# Reshaping a nanobody interface against a Rieske domain protein

Target, a Rieske domain-containing protein from Candidatus Marsarchaeota group 2: MDGYVAVARRSEVKPGFIKPFRYKGKRYVLVEYGGTLYCFDGLCPHEEGPLEFGQMYDKYLYCSYHQAVFDVTSGKPLPGSPTENGLNSHPVSVRDGTVYVML

Starting binder, a nanobody of 118 residues: QVQLQESGGGLVQPGGSLRLSCAASGSTSSIFITGWYRQVPGKERELVATIFSGGATIFADSARGRFTISRGNAKNTVYLQMNNLKPEDTAVYYCWSIDRRNLKEPTWGQGTQVTVSS

Modelled complex:
Amino acid sequence: MDGYVAVARRSEVKPGFIKPFRYKGKRYVLVEYGGTLYCFDGLCPHEEGPLEFGQMYDKYLYCSYHQAVFDVTSGKPLPGSPTENGLNSHPVSVRDGTVYVML
Amino acid sequence: QVQLQESGGGLVQPGGSLRLSCAASGSTSSIFITGWYRQVPGKERELVATIFSGGATIFADSARGRFTISRGNAKNTVYLQMNNLKPEDTAVYYCWSIDRRNLKEPTWGQGTQVTVSS
């Protein structure tokens, strides 16, 4: 488990919700789509809006600042979003009900 | 509550164009997704296009490149511009919306018929 850090229990991440966490002073978010967990840097690449105050709908993650929309399966913004930069993703592993992220 | 009223459907020849309108009324300030589904009798509704409150869009493969979706200046009306229409675009087109306070229960319009035939 080199580089992996325990960050949450699996039960704390649900479809439609954004689970924030901090590690070494940086913000991150966990989300779920289709049974898969995804982890991203917690600040939107568009003007660094905090993603934890956004919205999760289906596979789409919204930033509240300027309503940029990202597909969580790829980290890429949708056409028409105010940014061309994608989310920075981090590998996620789940073991024995605990969520680990490589940070 | 939100109410949706579609308009702009009709009969058009192949290759023609139509613009559908979806006018929202009622408690519209928290709508953050508006879009269009279509339904051919005997089949399930299928997504055509979606616009998010910030302007991001999604298109079905069958619509990409031929259809555009936009929001009116007053933000209570969403338009679907349909160009280069084909007989397979014949369907009832339904406007729908998602309110950010109730993400699980979309509001649907009554539908407008689009018929593409020679």

Numbering runs sequentially along each chain and follows no antibody scheme. The site includes the target's strand residues Q55, Y57, Y60, Y62, Q67 and V69, along with a loop carrying L78 and P79. The starting nanobody meets it with F32 and I33 in CDR1, much of positions 52 to 58 in CDR2, and I98 in CDR3. All structures and outcomes here come from computational prediction, and none is measured.

## CDR1, CDR2 and the target's strands

Variant 1 swaps F to I at position 32, G to A at position 54 and I to A at position 98. It is predicted to bind more weakly than the start. In the starting design, F32 rests against target Q55 and Y62, the G54 backbone hydrogen-bonds to target Q67, and I98 touches target Y57. The variant cannot be placed reliably, so lost nonpolar surface at 32 and 98 is only one possible explanation.

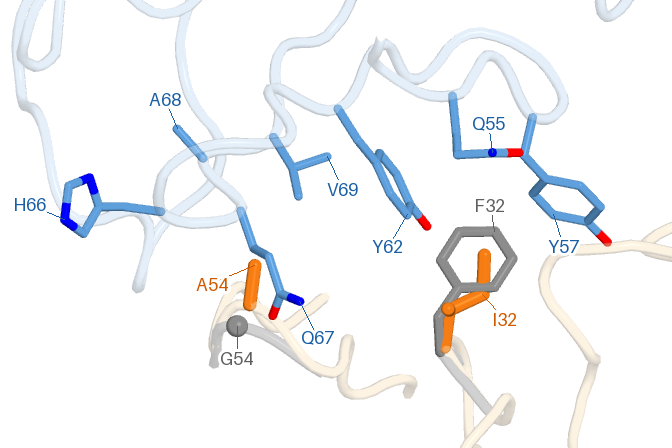
F to I at 32 and G to A at 54, laid onto the earlier pose, with old side chains gray, new ones orange and target residues, including Q55, Y62 and Q67, blue. Only one of the repeated predictions is pictured each time, with dashes for its possible hydrogen bonds; the text follows the consensus of the predictions, so the two can differ.

Variant 2 makes a single CDR2 swap, F to I at position 52, and predicted affinity falls. The phenylalanine lies against target Y60, V69 and L78, a largely hydrophobic patch. With isoleucine, no dependable pose emerges. Both side chains are nonpolar, which suggests that the ring's size or flat shape matters here.

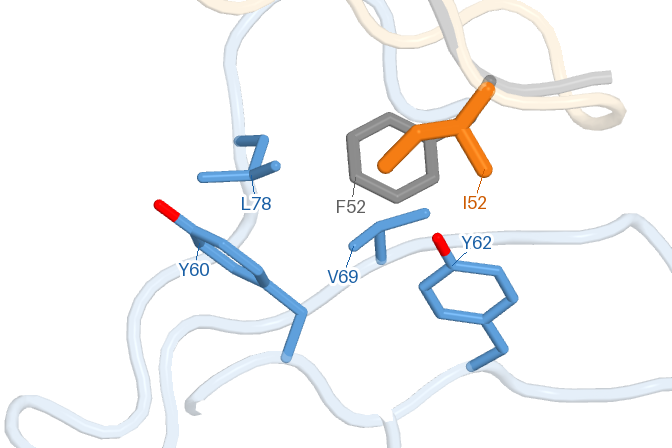
F to I at 52, laid onto the earlier pose, beside target Y60, V69 and L78.

Variant 3 combines F to V at position 52, I to L at position 58 and R to K at position 100, for a predicted loss. Binder F52 and I58 both lean on target Y60 and L78, while R100 in CDR3 only grazes target Q55 and Q67. Reshaping two side chains on one patch may spoil the fit, though the new arrangement is uncertain.

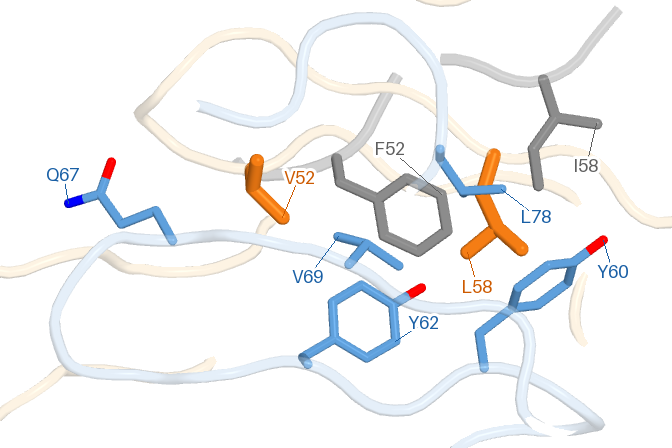
F to V at 52 and I to L at 58, with target Y60, V69 and L78.

Variant 4 carries F to Y at position 32, G to Y at position 54 and G to L at position 55. Together they are predicted to weaken binding, so the start remains the best design so far. The ring against target Q55 and Y62 gains a hydroxyl, and bulky residues replace glycines near target Q67, P79 and G80. Crowding or loop strain is plausible, but there is no trustworthy pose to inspect.

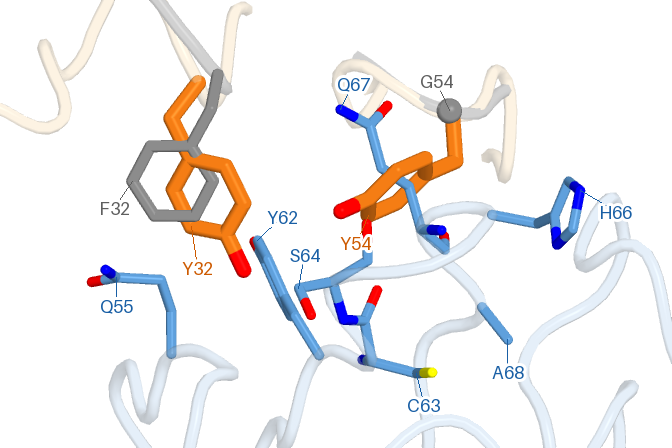
F to Y at 32 and G to Y at 54, laid onto the earlier pose, near target Q55, Y62 and Q67.

Variant 5 swaps I to D at position 58 in CDR2 and is predicted to bind more tightly. Isoleucine offers only packing against target Y60 and L78. Aspartate keeps both contacts while adding a salt bridge to target K59 and a hydrogen bond to Y60. The gain probably comes from giving these polar groups a partner at the edge of the hydrophobic patch. D58 is carried forward.

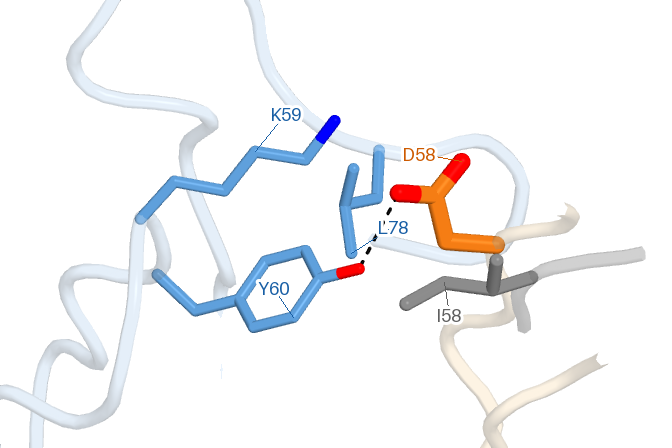
I to D at 58, with target K59, Y60 and L78.

Variant 6 adds S to Q at position 53 and G to T at position 54, and predicted affinity drops. In the best design so far, S53 brushes target Y62 and Q67, and G54 now only skims target Q67 and G80. The new Q53 finds no lasting partner, although T54 settles against target Q67 and binder T50 gains a hydrogen bond to target Y60. These contacts do not explain the loss.

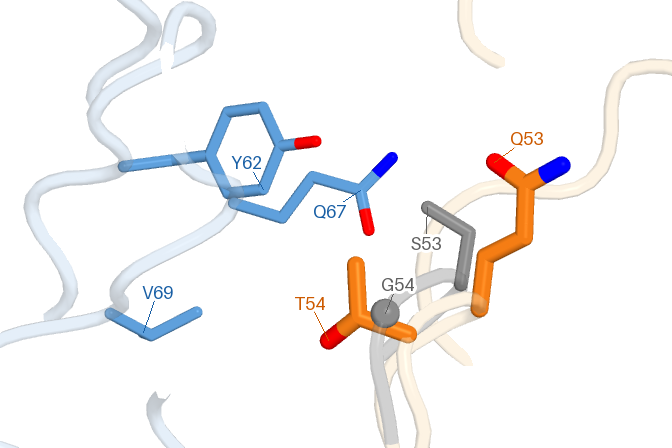
S to Q at 53 and G to T at 54, beside target Y62, Q67 and V69.

Variant 7 pairs F to Y at position 32 with G to L at position 54. The result is a predicted loss. As in variant 4, the ring facing target Q55 and Y62 becomes more polar and the glycine near target Q67 gives way to a large residue. The binder's placement is unclear, and either swap could be responsible.

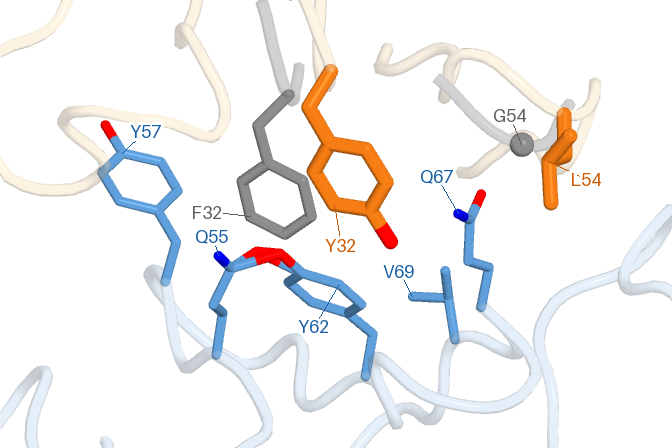
F to Y at 32 and G to L at 54, with target Q55, Y62 and Q67.

Variant 8 alters CDR2 with F to W at position 52, G to W at position 55 and A to Q at position 56. Predicted affinity falls sharply. F52 and A56 share target V69 and L78, and G55 lightly touches target P79 and G80. All three replacements are larger and may overfill this region, though no reliable complex is available to show it.

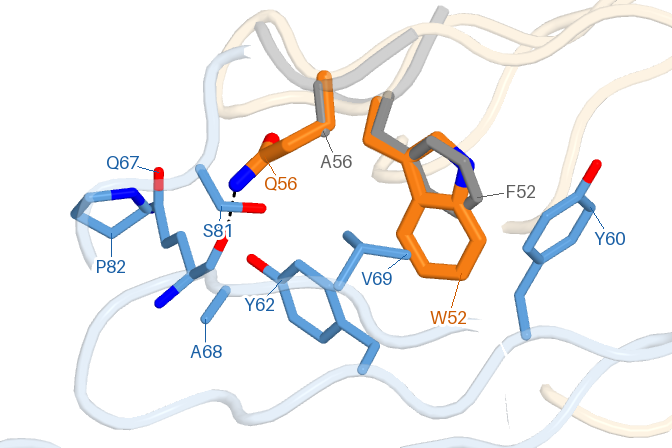
F to W at 52 and A to Q at 56, near target Y60, Q67 and V69.

Variant 9, with G to D at position 54 and I to Y at position 98, is predicted to bind far more weakly. It puts a charge where glycine skims target Q67 and G80, and a large ring where isoleucine meets target Y57. The pose is unresolved, leaving poorly accommodated charge, loop strain and crowding as candidate causes.

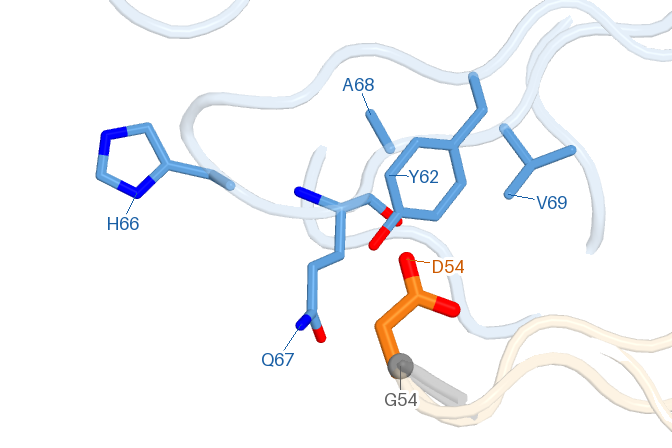
G to D at 54, laid onto the earlier pose, beside target Y62, Q67 and V69.

Variant 10 swaps F to W at position 52 and D to R at position 58, for a large predicted loss. It enlarges the ring on target Y60, V69 and L78 and removes the carboxylate paired with target K59. Arginine could repel that lysine, but the new contacts are uncertain, and W52 also appears in the large loss of variant 8.

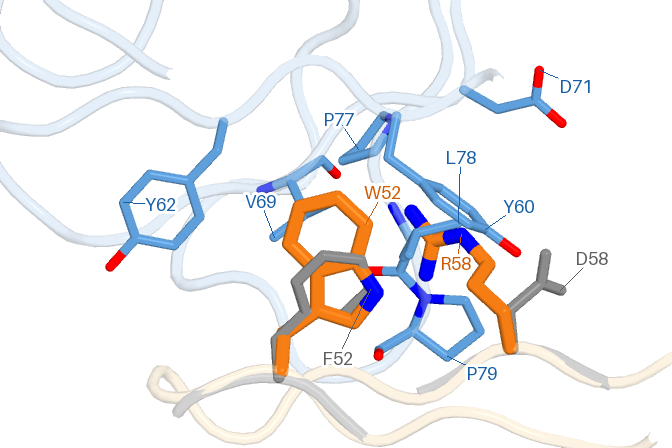
F to W at 52 and D to R at 58, laid onto the earlier pose, with target Y60, V69 and L78.

## Around target P79 and Y57

Variant 11 brings T to F at position 57, L to I at position 103 and K to W at position 104. Predicted affinity rises. In CDR2, F57 keeps threonine's backbone hydrogen bond to target P79 and adds packing against the proline. In CDR3, I103 sits against target Q55 and Y57, which leucine only grazed, and W104 covers target G16 as well as the F17 that lysine touched. Broader nonpolar contact probably helps, although no single swap can be credited. All three join D58.

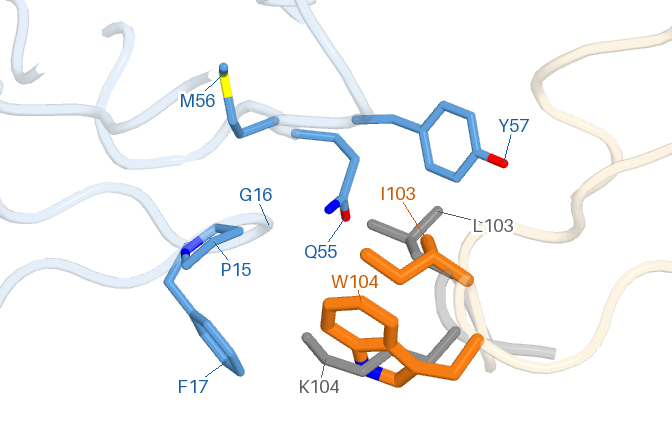
L to I at 103 and K to W at 104, with target G16, F17, Q55 and Y57.

Variant 12 changes CDR1 by F to L at position 32 and I to L at position 33. The pair is predicted to strengthen binding. L32 retains phenylalanine's contacts with target Q55 and Y62 and also reaches Y57, which binder position 33 touches both before and after. The leucines may fit around that tyrosine more closely, and both are kept.

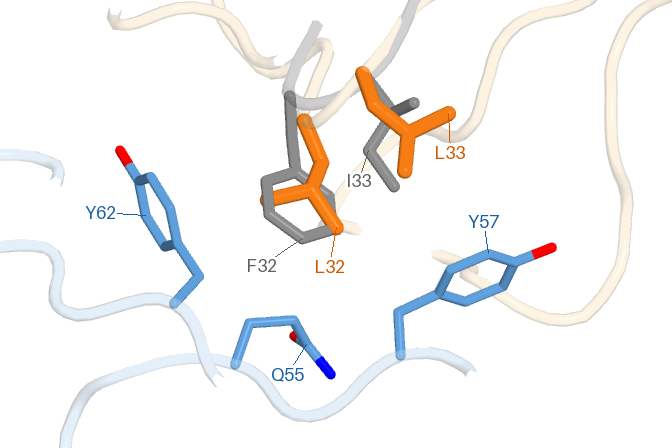
F to L at 32 and I to L at 33, beside target Q55, Y57 and Y62.

Variant 13 swaps F to T at position 57 and R to F at position 100, and is predicted to bind much more weakly. T57 preserves the backbone hydrogen bond but loses the ring's packing against target P79 and G80. F100 rests on target Q55, replacing arginine's light contacts with target F53, G54, Q55, Y62 and S64. Losing either the ring or the arginine could account for the drop.

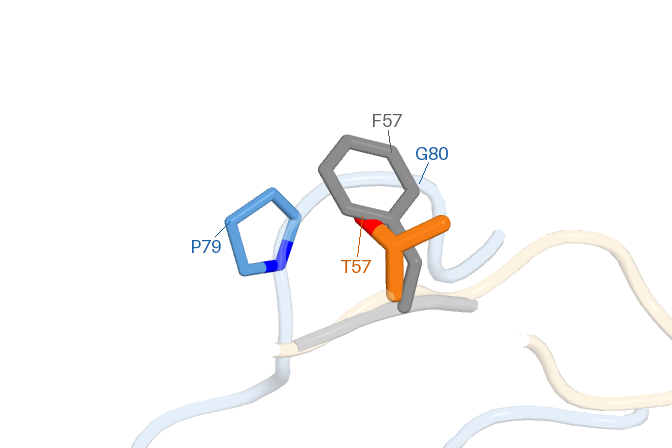
F to T at 57, with target P79 and G80.

Variant 14 combines F to L at position 52, S to K at position 53 and I to V at position 103. Predicted affinity falls steeply. The swaps take the ring off target Y60, V69 and L78, add a charge near target Y62 and Q67, and shorten the side chain on target G16, Q55 and Y57. No clear pose results, but the loss is consistent with the preference for F52 in variant 2.

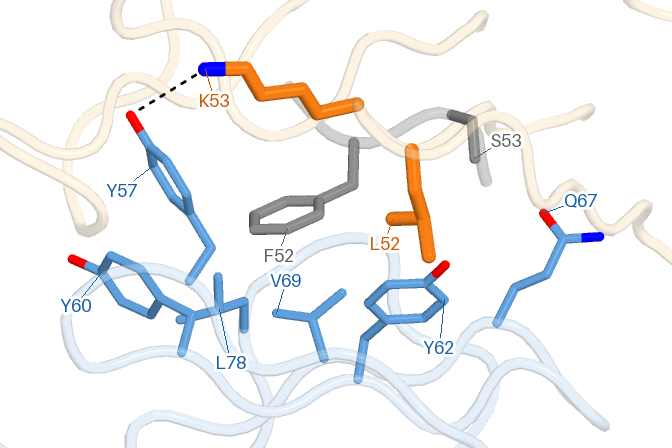
F to L at 52 and S to K at 53, near target Y60, Y62, Q67 and V69.

Variant 15 makes one swap, L to D at position 33, which is predicted to weaken binding greatly. Leucine lies against target Y57, whereas aspartate scarcely reaches it, and binder I103 loses its contact with that tyrosine too. L33 therefore seems to support a nonpolar cluster shared by CDR1 and CDR3. Unlike D58, this aspartate gains no salt bridge to offset the cost of shedding water.

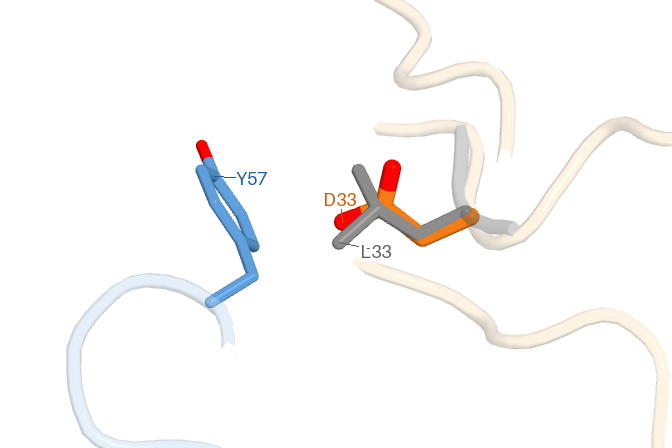
L to D at 33, beside target Y57.

Variant 16 has D to P at position 58 and I to L at position 103. The predicted loss is large. Proline cannot supply aspartate's bonds to target K59 and Y60, and it constrains the backbone. Leucine shifts the branch point of the side chain facing target G16, Q55 and Y57. Either could hurt, and the variant's position on the target is uncertain.

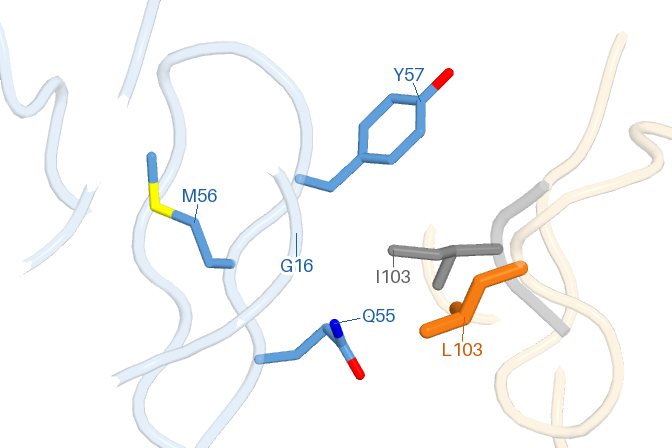
I to L at 103, laid onto the earlier pose, with target G16, Q55 and Y57.

## CDR2 and the flanks of CDR1 and CDR3

Variant 17 swaps T to M at position 34, S to T at position 53 and P to K at position 106, for a predicted gain. Neither residue at 34 makes a steady target contact. T53 brushes target Q67, where serine brushed both Y62 and Q67, and K106 just reaches target Y57, where proline had no regular partner. Such faint contacts leave the gain unexplained. All three swaps are carried forward.

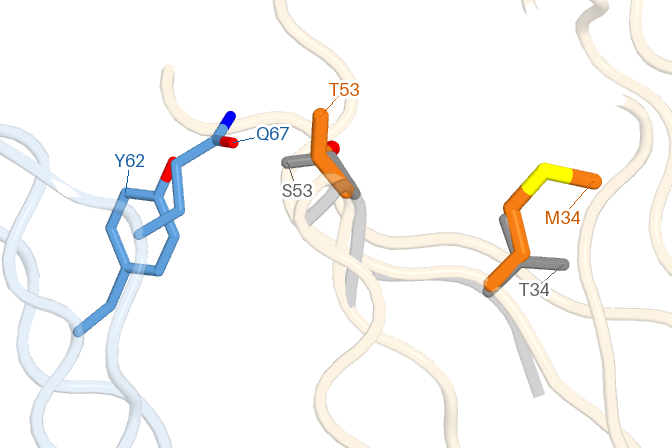
T to M at 34 and S to T at 53, with target Y62 and Q67.

Variant 18 carries F to Y at position 52, A to T at position 56 and W to V at position 96. It is predicted to bind far more weakly than the best design so far. Hydroxyls arrive at two positions facing target V69 and L78, and a small side chain replaces the tryptophan against target Y57. Buried polarity and lost packing are both plausible, with no dependable pose to distinguish them.

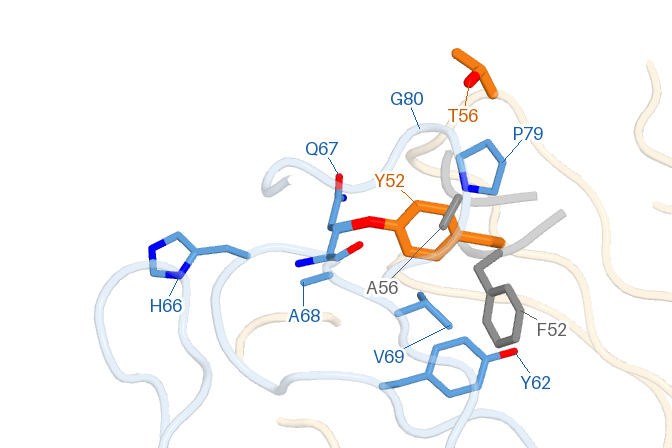
F to Y at 52 and A to T at 56, near target Y62, Q67, V69 and P79.

## The whole interface

The best design overall is variant 17, which has a confidently modelled interface and is predicted to bind far more tightly than the start. Its new residues are L32, L33, M34, T53, F57, D58, I103, W104 and K106.

Final sequence: QVQLQESGGGLVQPGGSLRLSCAASGSTSSILLMGWYRQVPGKERELVATIFTGGAFDFADSARGRFTISRGNAKNTVYLQMNNLKPEDTAVYYCWSIDRRNIWEKTWGQGTQVTVSS

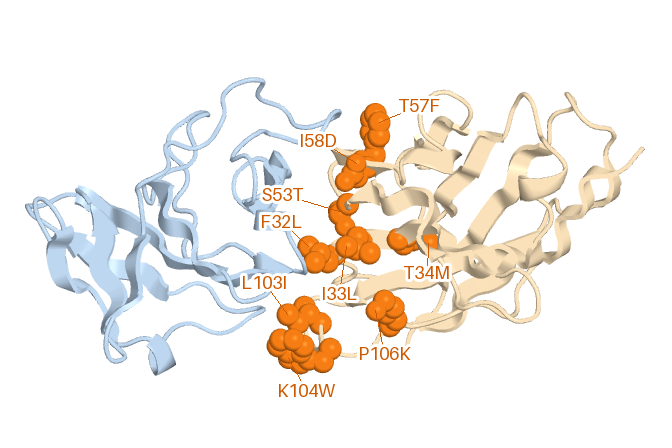
The final complex, with the target pale blue, the binder pale orange and side chains that differ from the start as orange spheres.

In CDR2, the predictions favor phenylalanine at 52 on the target's Y60, V69 and L78 patch, with the small A56 beside it. They favor aspartate at 58, where it pairs with target K59 and Y60. The best design also hydrogen-bonds to target P79 through the backbone at 57 and lays an aromatic side chain against that proline.

Around target Y57, the predictions favor a nonpolar cluster of binder L32, L33, W96, I98 and I103. Nearby, W104 extends to target P15 and G16, and R100 hydrogen-bonds to the backbone of target G54. Single swaps support the preferences at 33, 52 and 58, while the others rest on grouped swaps and modelled contacts.

The predictions argue against aspartate at 33 and against replacing F52 or D58. They also favor leaving the binder's glycines at 54 and 55 and alanine at 56 in place, since every variant that enlarges them brings a predicted loss, although none of these positions is changed alone.